Swaps in a minibinder against a BMT5-like protein

The target is the 25S rRNA (uridine-N(3))-methyltransferase BMT5-like domain-containing protein of Aphanomyces astaci.

Target sequence: MAKKHKQQHHPRKQQNLPQTQLYTLQDKILVLGDGDFTFSRGLATHRGGGANMYATSFDSSSQVRKKYSNANECIAALTTANAQVLHGIDGTKLDAALPSSIPALFDYIIFNFPHSGQQRVHINRVLLLDFFESARPKLAFKGEVHITLKTKPPYSNWNVEDQAKASGFVMKERRPFRIDIFPGYHHRTTDPTAKTFEPAQCITTLSPPSKNHPNLLKLRSASWNLPHSQLQGR

Starting binder: MSEALRRMLENARRYQSDEDEEELEEIIAMAEAGGEEGREFLRRVMRNLARTLARKEPDFDAAEFERLFDAYMAELQ

Predicted structure:
């Protein structure tokens, strides 16, 4: 009486897809570091429009125009879709960089493939740290940062989880970056396609649940007062 | 830079590649060449490094590191 093969039958294991709609028109979204605006254009398509969407570049308007011949078309499409387009926005200094006319708080802040322009680990770790410190006061209740990085060195050495946790963020999810749900982003960035697109993860993080940080002590106390005394064995 | 701080940075090398150490040396040199911008950047790099060391090194004394680094930065003023 040996019962050996019972085919386990659970109805569902299907995939997936989509979750199709990661972002909706009701979400207030800030996009950082979009160089040629092809991601933001694809995001607007994904959401069904640009309402509540704020697409930004680090480069000034004139730099974007010089660097990317298709950027004007993407910006025009975003504007027609009712998105706002901003230039010269440093994601590490959002309090100073964002004009007072846009929302004080966002449901999502999206930063895809941040870097300083160099593959230097100390510089890029500080970039990420400063970004999370800058972003935290700009998130609404239960708001999230969605940051996308490649999964191989040197990007894995930037310690993105540590940088987020230093500002009190909690890791929520690591998911594959789905370029296919942002139309046109693939169209622009993969034309020299002989090279494969490297795997990337979107890491979602939450602002901490309800801790009031004193304004004056927010950075200093948290940064240097981690539990180092417990390491003093002598 | 004090000898004590140099020793702490030397011990940190086991958590960094040679390229990462060259980058750190360049950042230090820029801060020593003057300018508030370079000194402020070095401060941020070192605070980030201290957090990494505190998570990875059982014996890392972050309070001592901060004290020694603040003294060094005051010397660069």
């Amino acid at each position: 009486m040996a019962k050996k093969h019972k085919q386990q039958h659970h109805p569902r294991k299907q995939q997936n897809l989509p979750q199709t709609q990661l972002y909706t028109l009701q979400d207030k979204i800030l996009v950082l570091g979009d160089g040629d605006f092809t991601f933001s254009r694809g995001l607007a398509t994904h959401r069904g429009g640009g309402a509540n969407m704020y697409a930004t570049s680090f480069d000034s308007s004139s730099q974007v125009r010089k660097k990317y011949s298709n950027a004007n078309e993407c910006i025009a499409a975003l504007t027609t879709a009712n998105a706002q387009v901003l230039h010269g926005i440093d994601g590490t200094k959002l309090d100073a960089a964002l004009p007072s006319s846009i929302p004080a708080l966002f449901d999502y802040i999206i930063f895809n493939f941040p870097h300083s322009g160099q593959q230097r680990v100390h510089i890029n770790r500080v970039l990420l740290l400063d970004f999370f410190e800058s972003a935290r006061p700009k998130l609404a209740f239960k708001g999230e940062v969605h940051i996308t990085l490649k999964t191989k060195p040197p990007y894995s050495n930037w310690n993105v989880e540590d940088q987020a946790k230093a500002s009190g963020f909690v890791m929520k999810e690591r998911r594959p970056f789905r370029i296919d749900i942002f139309p046109g982003y693939h169209h622009r960035t993969t034309d020299p396609t002989a090279k494969t697109f490297e795997p990337a993860q979107c890491i979602t993080t939450l602002s901490p649940p309800s801790k009031n940080h004193p304004n004056l002590l927010k950075l200093r106390s948290a940064s240097w007062n981690l539990p180092h005394s417990q390491l003093q064995g002598r | 830079m004090s000898e004590a701080l140099r020793r702490m940075l030397e011990n940190a090398r086991r958590y960094q590649s040679d390229e990462d150490e060259e980058e750190l040396e360049e950042i230090i040199a820029m801060a020593e060449a003057g300018g508030e911008e370079g000194r402020e950047f070095l401060r941020r790099v070192m605070r980030n490094l201290a957090r990494t060391l505190a998570r990875k090194e059982p014996d890392f004394d972050a309070a001592e590191f901060e004290r020694l680094f603040d003294a060094y930065m005051a010397e660069l003023q």

Every structure and change in binding described here is computed rather than measured.

1. Problem: Is V45Y+F60W likely to strengthen binding over the starting design, our first incumbent? V45, on binder helix 3, rests against target H122 and V126; loop residue F60 has no steady partner. Solution: No, it probably weakens it greatly. No reliable pose emerges, perhaps because tyrosine overfills valine's space.

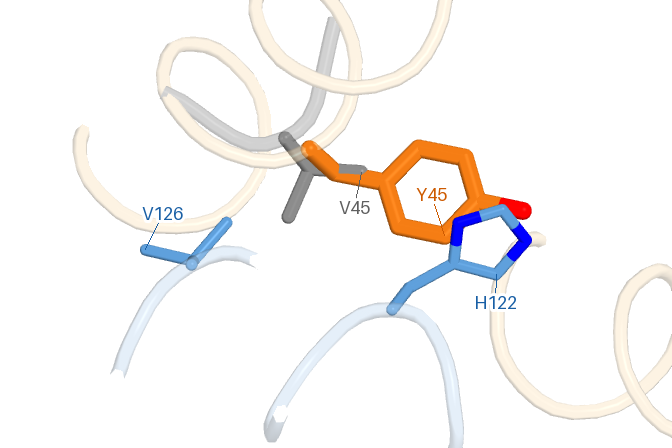
V45Y beside target H122 and V126, with the old side chain gray, the new one orange and target residues blue. Throughout, dashed lines are the polar contacts of just the one model drawn; some don't hold up in repeat predictions, and the text doesn't count them.

2. Problem: Would L24I+R47I+D61T be a gain or a loss? Binder L24 grazes target H122, R47 sits near the target's like-charged R220, and D61 has no lasting contact. Solution: A large predicted loss. The binder cannot be placed confidently, so any relief of repulsion is apparently outweighed.

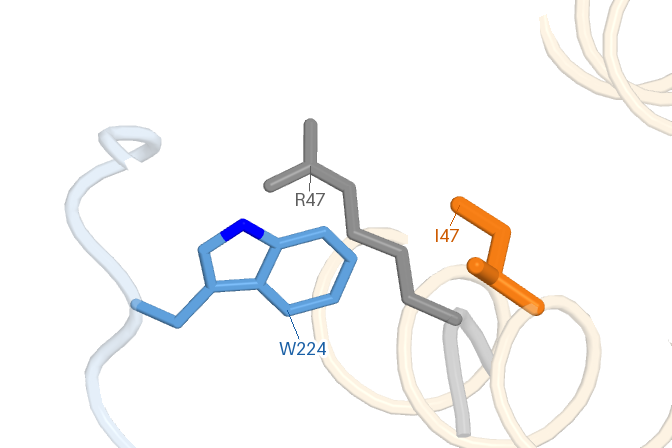
R47I with target W224.

3. Problem: Where does N48F+T52V stand relative to the incumbent? Binder N48 touches target L129 and hydrogen-bonds to Q163, while T52 brushes target N159. Solution: Far behind in predicted binding, with no dependable pose. Phenylalanine may be too bulky here, though either swap could be responsible.

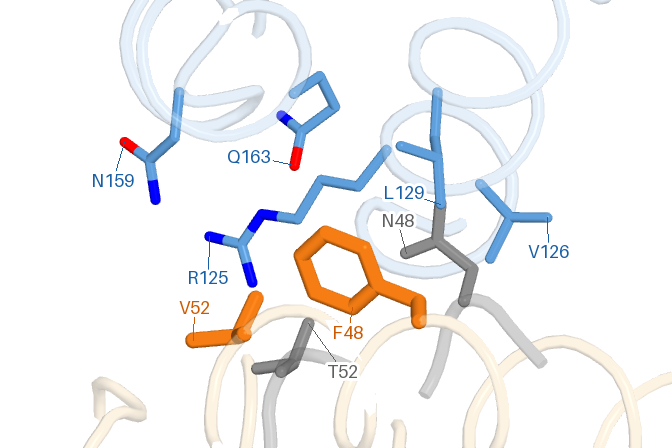
N48F+T52V among target R125, L129, N159 and Q163.

4. Problem: Rank R44Y+R47Q against the incumbent: which binds more strongly? Binder R44 lies against target V126 and salt-bridges to D130; R47 neighbours target R220. Solution: The incumbent, by a wide predicted margin. The variant's placement is uncertain, plausibly because tyrosine offers the target's aspartate no positive charge.

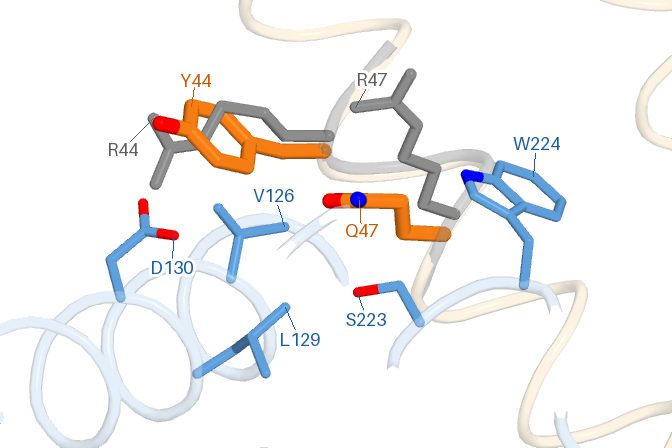
R44Y+R47Q near target V126, D130 and W224.

5. Problem: Does D59I+D61Y weaken binding? Both aspartates sit in a binder loop without steady target contact. Solution: Yes, it is predicted to. The pose shifts, yet neither new side chain engages the target, so the contacts leave this unexplained.

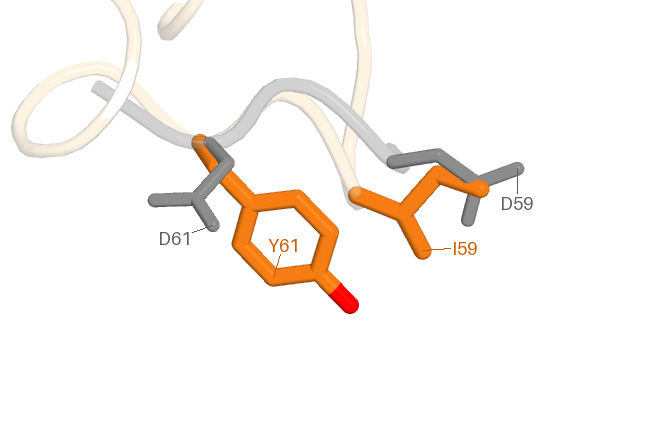
D59I+D61Y, with no target residue near enough to draw.

6. Problem: Is N48D+R55E likely to strengthen binding? On binder helix 3, N48 hydrogen-bonds to target Q163 and R55 pairs with target D162. Solution: No, it probably weakens it severely. No convincing complex forms, and two new acids near target D162 would be expected to repel it.

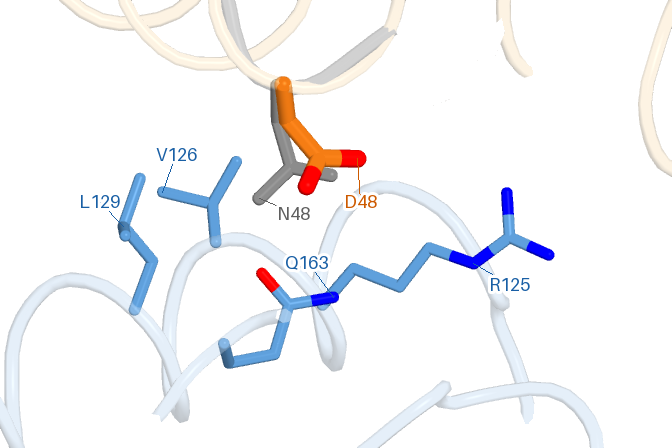
N48D among target R125, V126, L129 and Q163.

7. Problem: Would E26K+V45A be a gain or a loss? E26, on binder helix 2, salt-bridges to target R120; V45 nestles against target H122 and V126. Solution: A heavy computed loss, leaving no trustworthy pose. Lysine may repel the arginine, and alanine may leave a hollow in the packing.

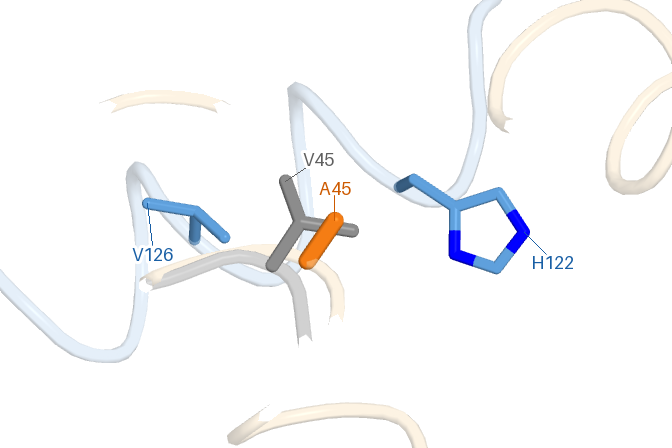
V45A beside target H122 and V126.

8. Problem: Where does D20S+R44F stand against the incumbent? Binder D20 touches target V121 and shares a backbone hydrogen bond with H122; R44 pairs with target D130. Solution: Far behind, as modelled, with the pose unresolved. Again an aromatic ring replaces a salt-bridging arginine, although D20S may also contribute.

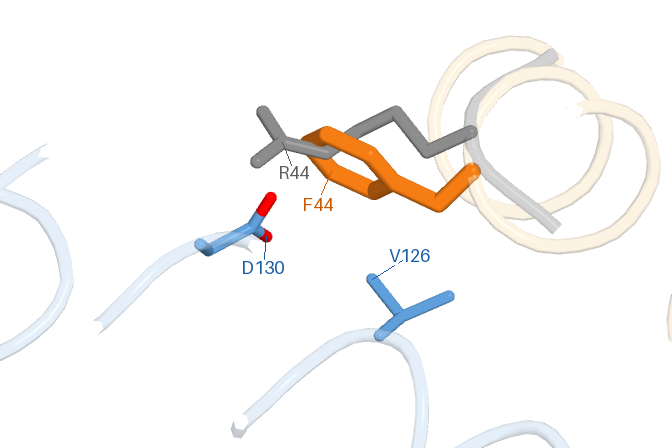
R44F beside target V126 and D130.

9. Problem: Which binds more strongly, F41T+N48H+R55D or the incumbent? Binder F41 covers target I123 and V126, N48 bonds to target Q163, and R55 to target D162. Solution: The incumbent appears much stronger. The variant finds no secure placement; lost hydrophobic cover and an acid facing target D162 are both plausible causes.

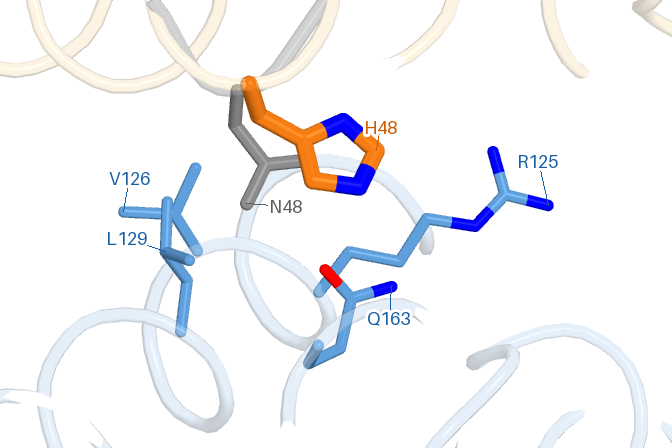
N48H among target R125, V126, L129 and Q163.

10. Problem: Does E23D+P58E weaken binding? Binder E23 hydrogen-bonds to the backbone of target V121, H122 and I123; loop residue P58 has no steady partner. Solution: Yes, according to the prediction. D23 gains a salt bridge to target R120 but, of those backbone bonds, keeps only the one to H122. Glutamate's extra carbon probably lets it cap the start of this target helix more fully.

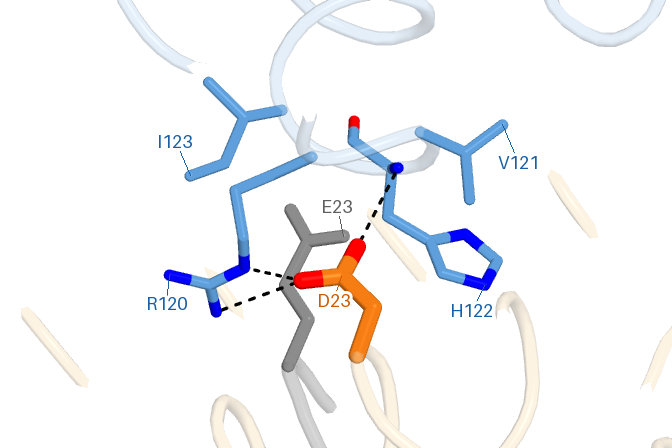
E23D with target R120, V121, H122 and I123.

11. Problem: Is T52H+R55K likely to strengthen binding? On binder helix 3, T52 only skims target N159, while R55 salt-bridges to target D162. Solution: Yes, likely, and it becomes the incumbent. H52 leans on target R125 and hydrogen-bonds to N159; K55 keeps the bridge and presses against target D162, despite the target's nearby K165. The pose shifts, bringing binder L49 onto target H122 and binder R51 into a hydrogen bond with target Q163. Histidine's longer polar reach may help, though neither swap is tested alone.

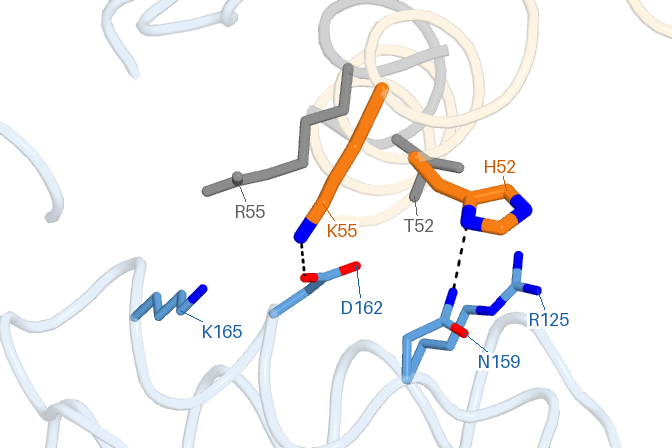
T52H+R55K with target R125, N159, D162 and K165.

12. Problem: Would L24T+A54Q be a gain or a loss? Binder L24 now rests on target H122; A54 has no regular contact. Solution: A large predicted loss. T24 hydrogen-bonds to that histidine and Q54 stays unengaged, suggesting that a polar bond may not repay lost hydrophobic packing.

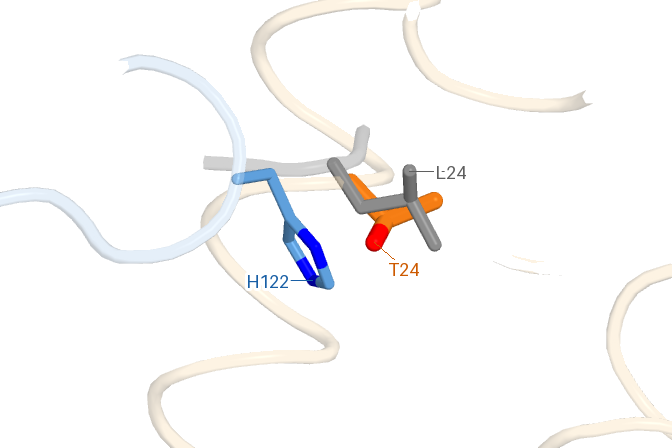
L24T beside target H122.

13. Problem: Where does Q16K+R51Q stand relative to the incumbent? Binder loop residue Q16 hydrogen-bonds to target H122, and R51 to target Q163. Solution: Far behind in computed binding. Both new residues lose touch, and the shifted pose costs binder D20 its contacts and R44 a bridge to target E133. The two hydrogen bonds may have helped hold this orientation.

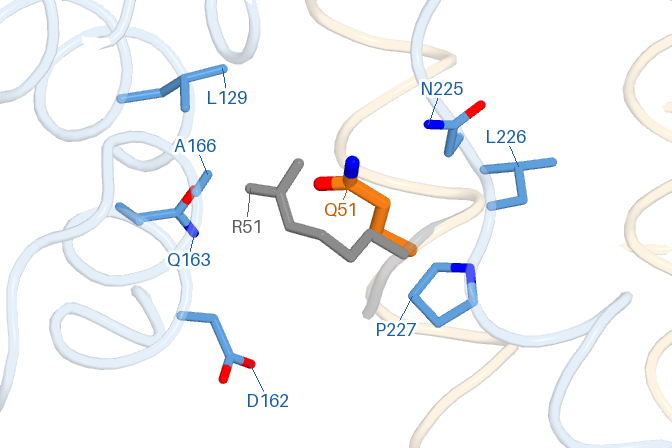
R51Q near target L129, D162, Q163 and A166.

14. Problem: Rank R44M+E66D against the incumbent: which is stronger? Binder R44 bridges target D130 and E133; E66, on helix 4, touches target W224. Solution: The incumbent is predicted to bind far more strongly. The variant lacks a credible pose, probably in part because uncharged methionine cannot pair with either acid.

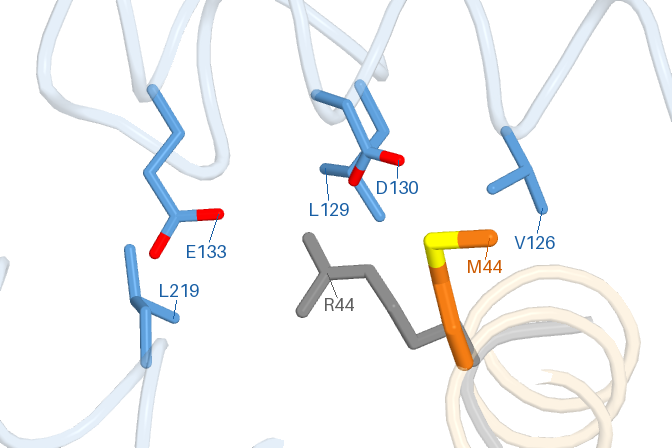
R44M near target V126, D130 and E133.

15. Problem: Does Q16L+E23K+E66D weaken binding? Binder Q16 bonds to target H122, E23 to the target backbone from V121 to I123, and E66 meets target W224. Solution: Yes, sharply, in a prediction that settles on no clear pose. Among several suspects, lysine cannot accept the hydrogen bonds that glutamate does.

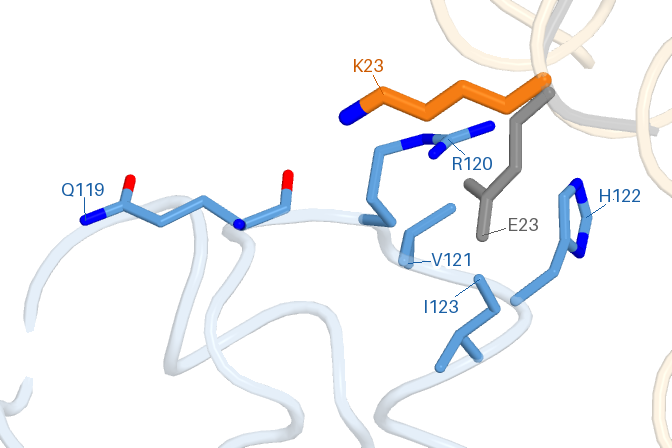
E23K with target R120, V121, H122 and I123.

16. Problem: Is M30R+N48V likely to strengthen binding? M30, on binder helix 2, has no steady contact; N48 hydrogen-bonds to target Q163. Solution: Yes, likely, and both swaps join the incumbent. V48 settles against target R125, R30 stays unengaged, and a shift draws binder L24 and L49 off target H122. A compact hydrophobic residue may suit the arginine's carbon stem better than the rings or acid tried earlier, although M30R could contribute.

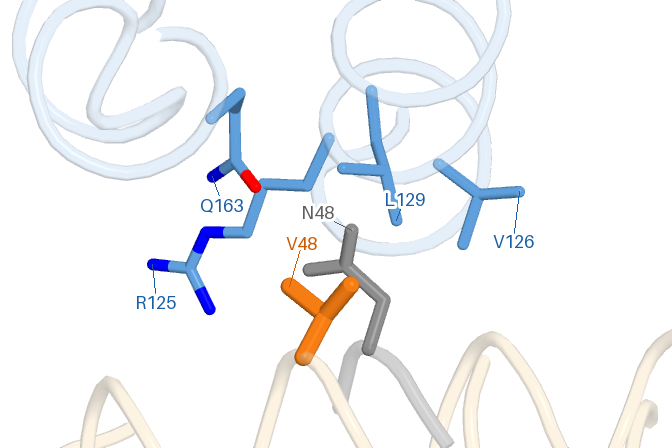
N48V among target R125, V126, L129 and Q163.

17. Problem: Would Q16E+F41L be a gain or a loss? Binder Q16 hydrogen-bonds to target H122, and F41 lies across target I123 and V126. Solution: A predicted loss. E16 merely grazes the histidine, while L41 meets target I123 and L226. Either the missing hydrogen bond or the altered packing could account for it.

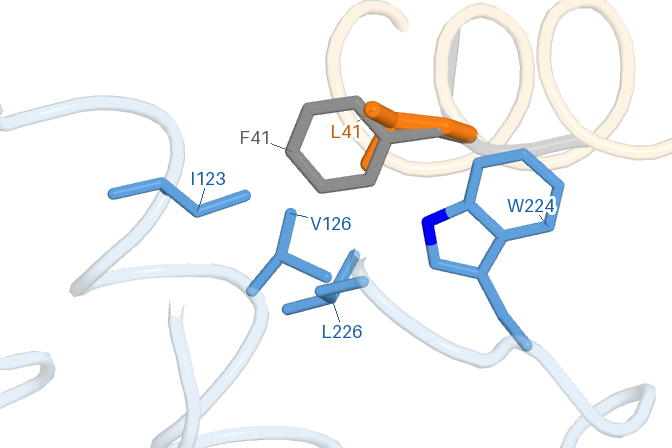
F41L with target I123, V126, W224 and L226.

18. Problem: Where does N11M+E21M+F41L stand against the incumbent? N11 and E21, on binder helices 1 and 2, lack steady contacts; F41 covers target I123 and V126. Solution: Ahead in predicted binding, so all three swaps are kept. Neither methionine engages the target, L41 just brushes target V126, and binder L49 returns to target H122. These contacts explain little, but the result casts suspicion on Q16E in the previous trial.

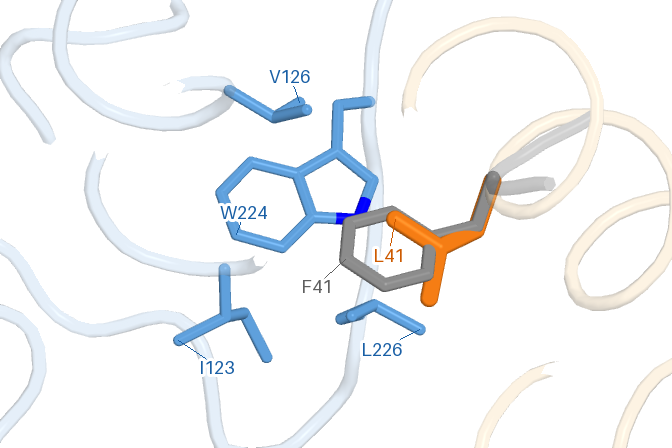
F41L with target I123, V126, W224 and L226.

The best design carries N11M+E21M+M30R+F41L+N48V+T52H+R55K. It has a confidently modelled interface and is predicted to bind far better than the start.

Final binder: MSEALRRMLEMARRYQSDEDMEELEEIIARAEAGGEEGRELLRRVMRVLARHLAKKEPDFDAAEFERLFDAYMAELQ

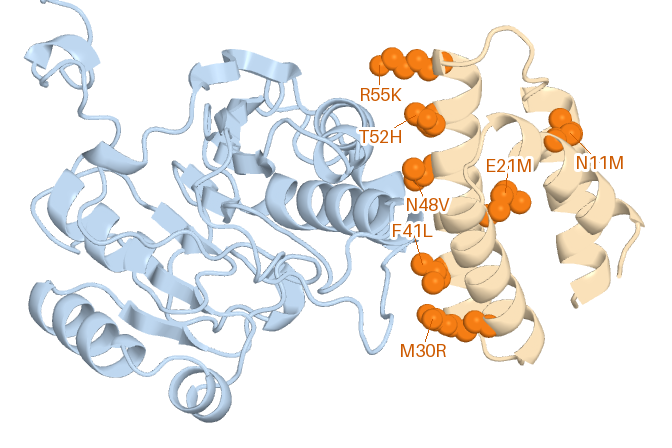
The final complex, target pale blue and binder pale orange, with side chains that differ from the start as orange spheres.

What does this target want? Swaps always come in groups here, so each preference is an inference. Around target R120 to I123, the predictions favor a binder with glutamine at 16 for hydrogen bonding, aspartate at 20, glutamate at 23 to reach the backbone, leucine at 24 for packing, and an acid at 26 to pair with the arginine.

Along binder helix 3, they favor arginine at 44 for target D130 and E133, compact valines at 45 and 48 against target H122, R125 and V126, histidine at 52 for target R125 and N159, and a positive charge at 55 for target D162. Binder L49 and R51 add packing, and position 41 can accept leucine. The predictions disfavor reversed charges at binder positions 23, 26 and 55, an uncharged residue at 44, rings at 45 or 48, and shorter side chains at 23 or 45.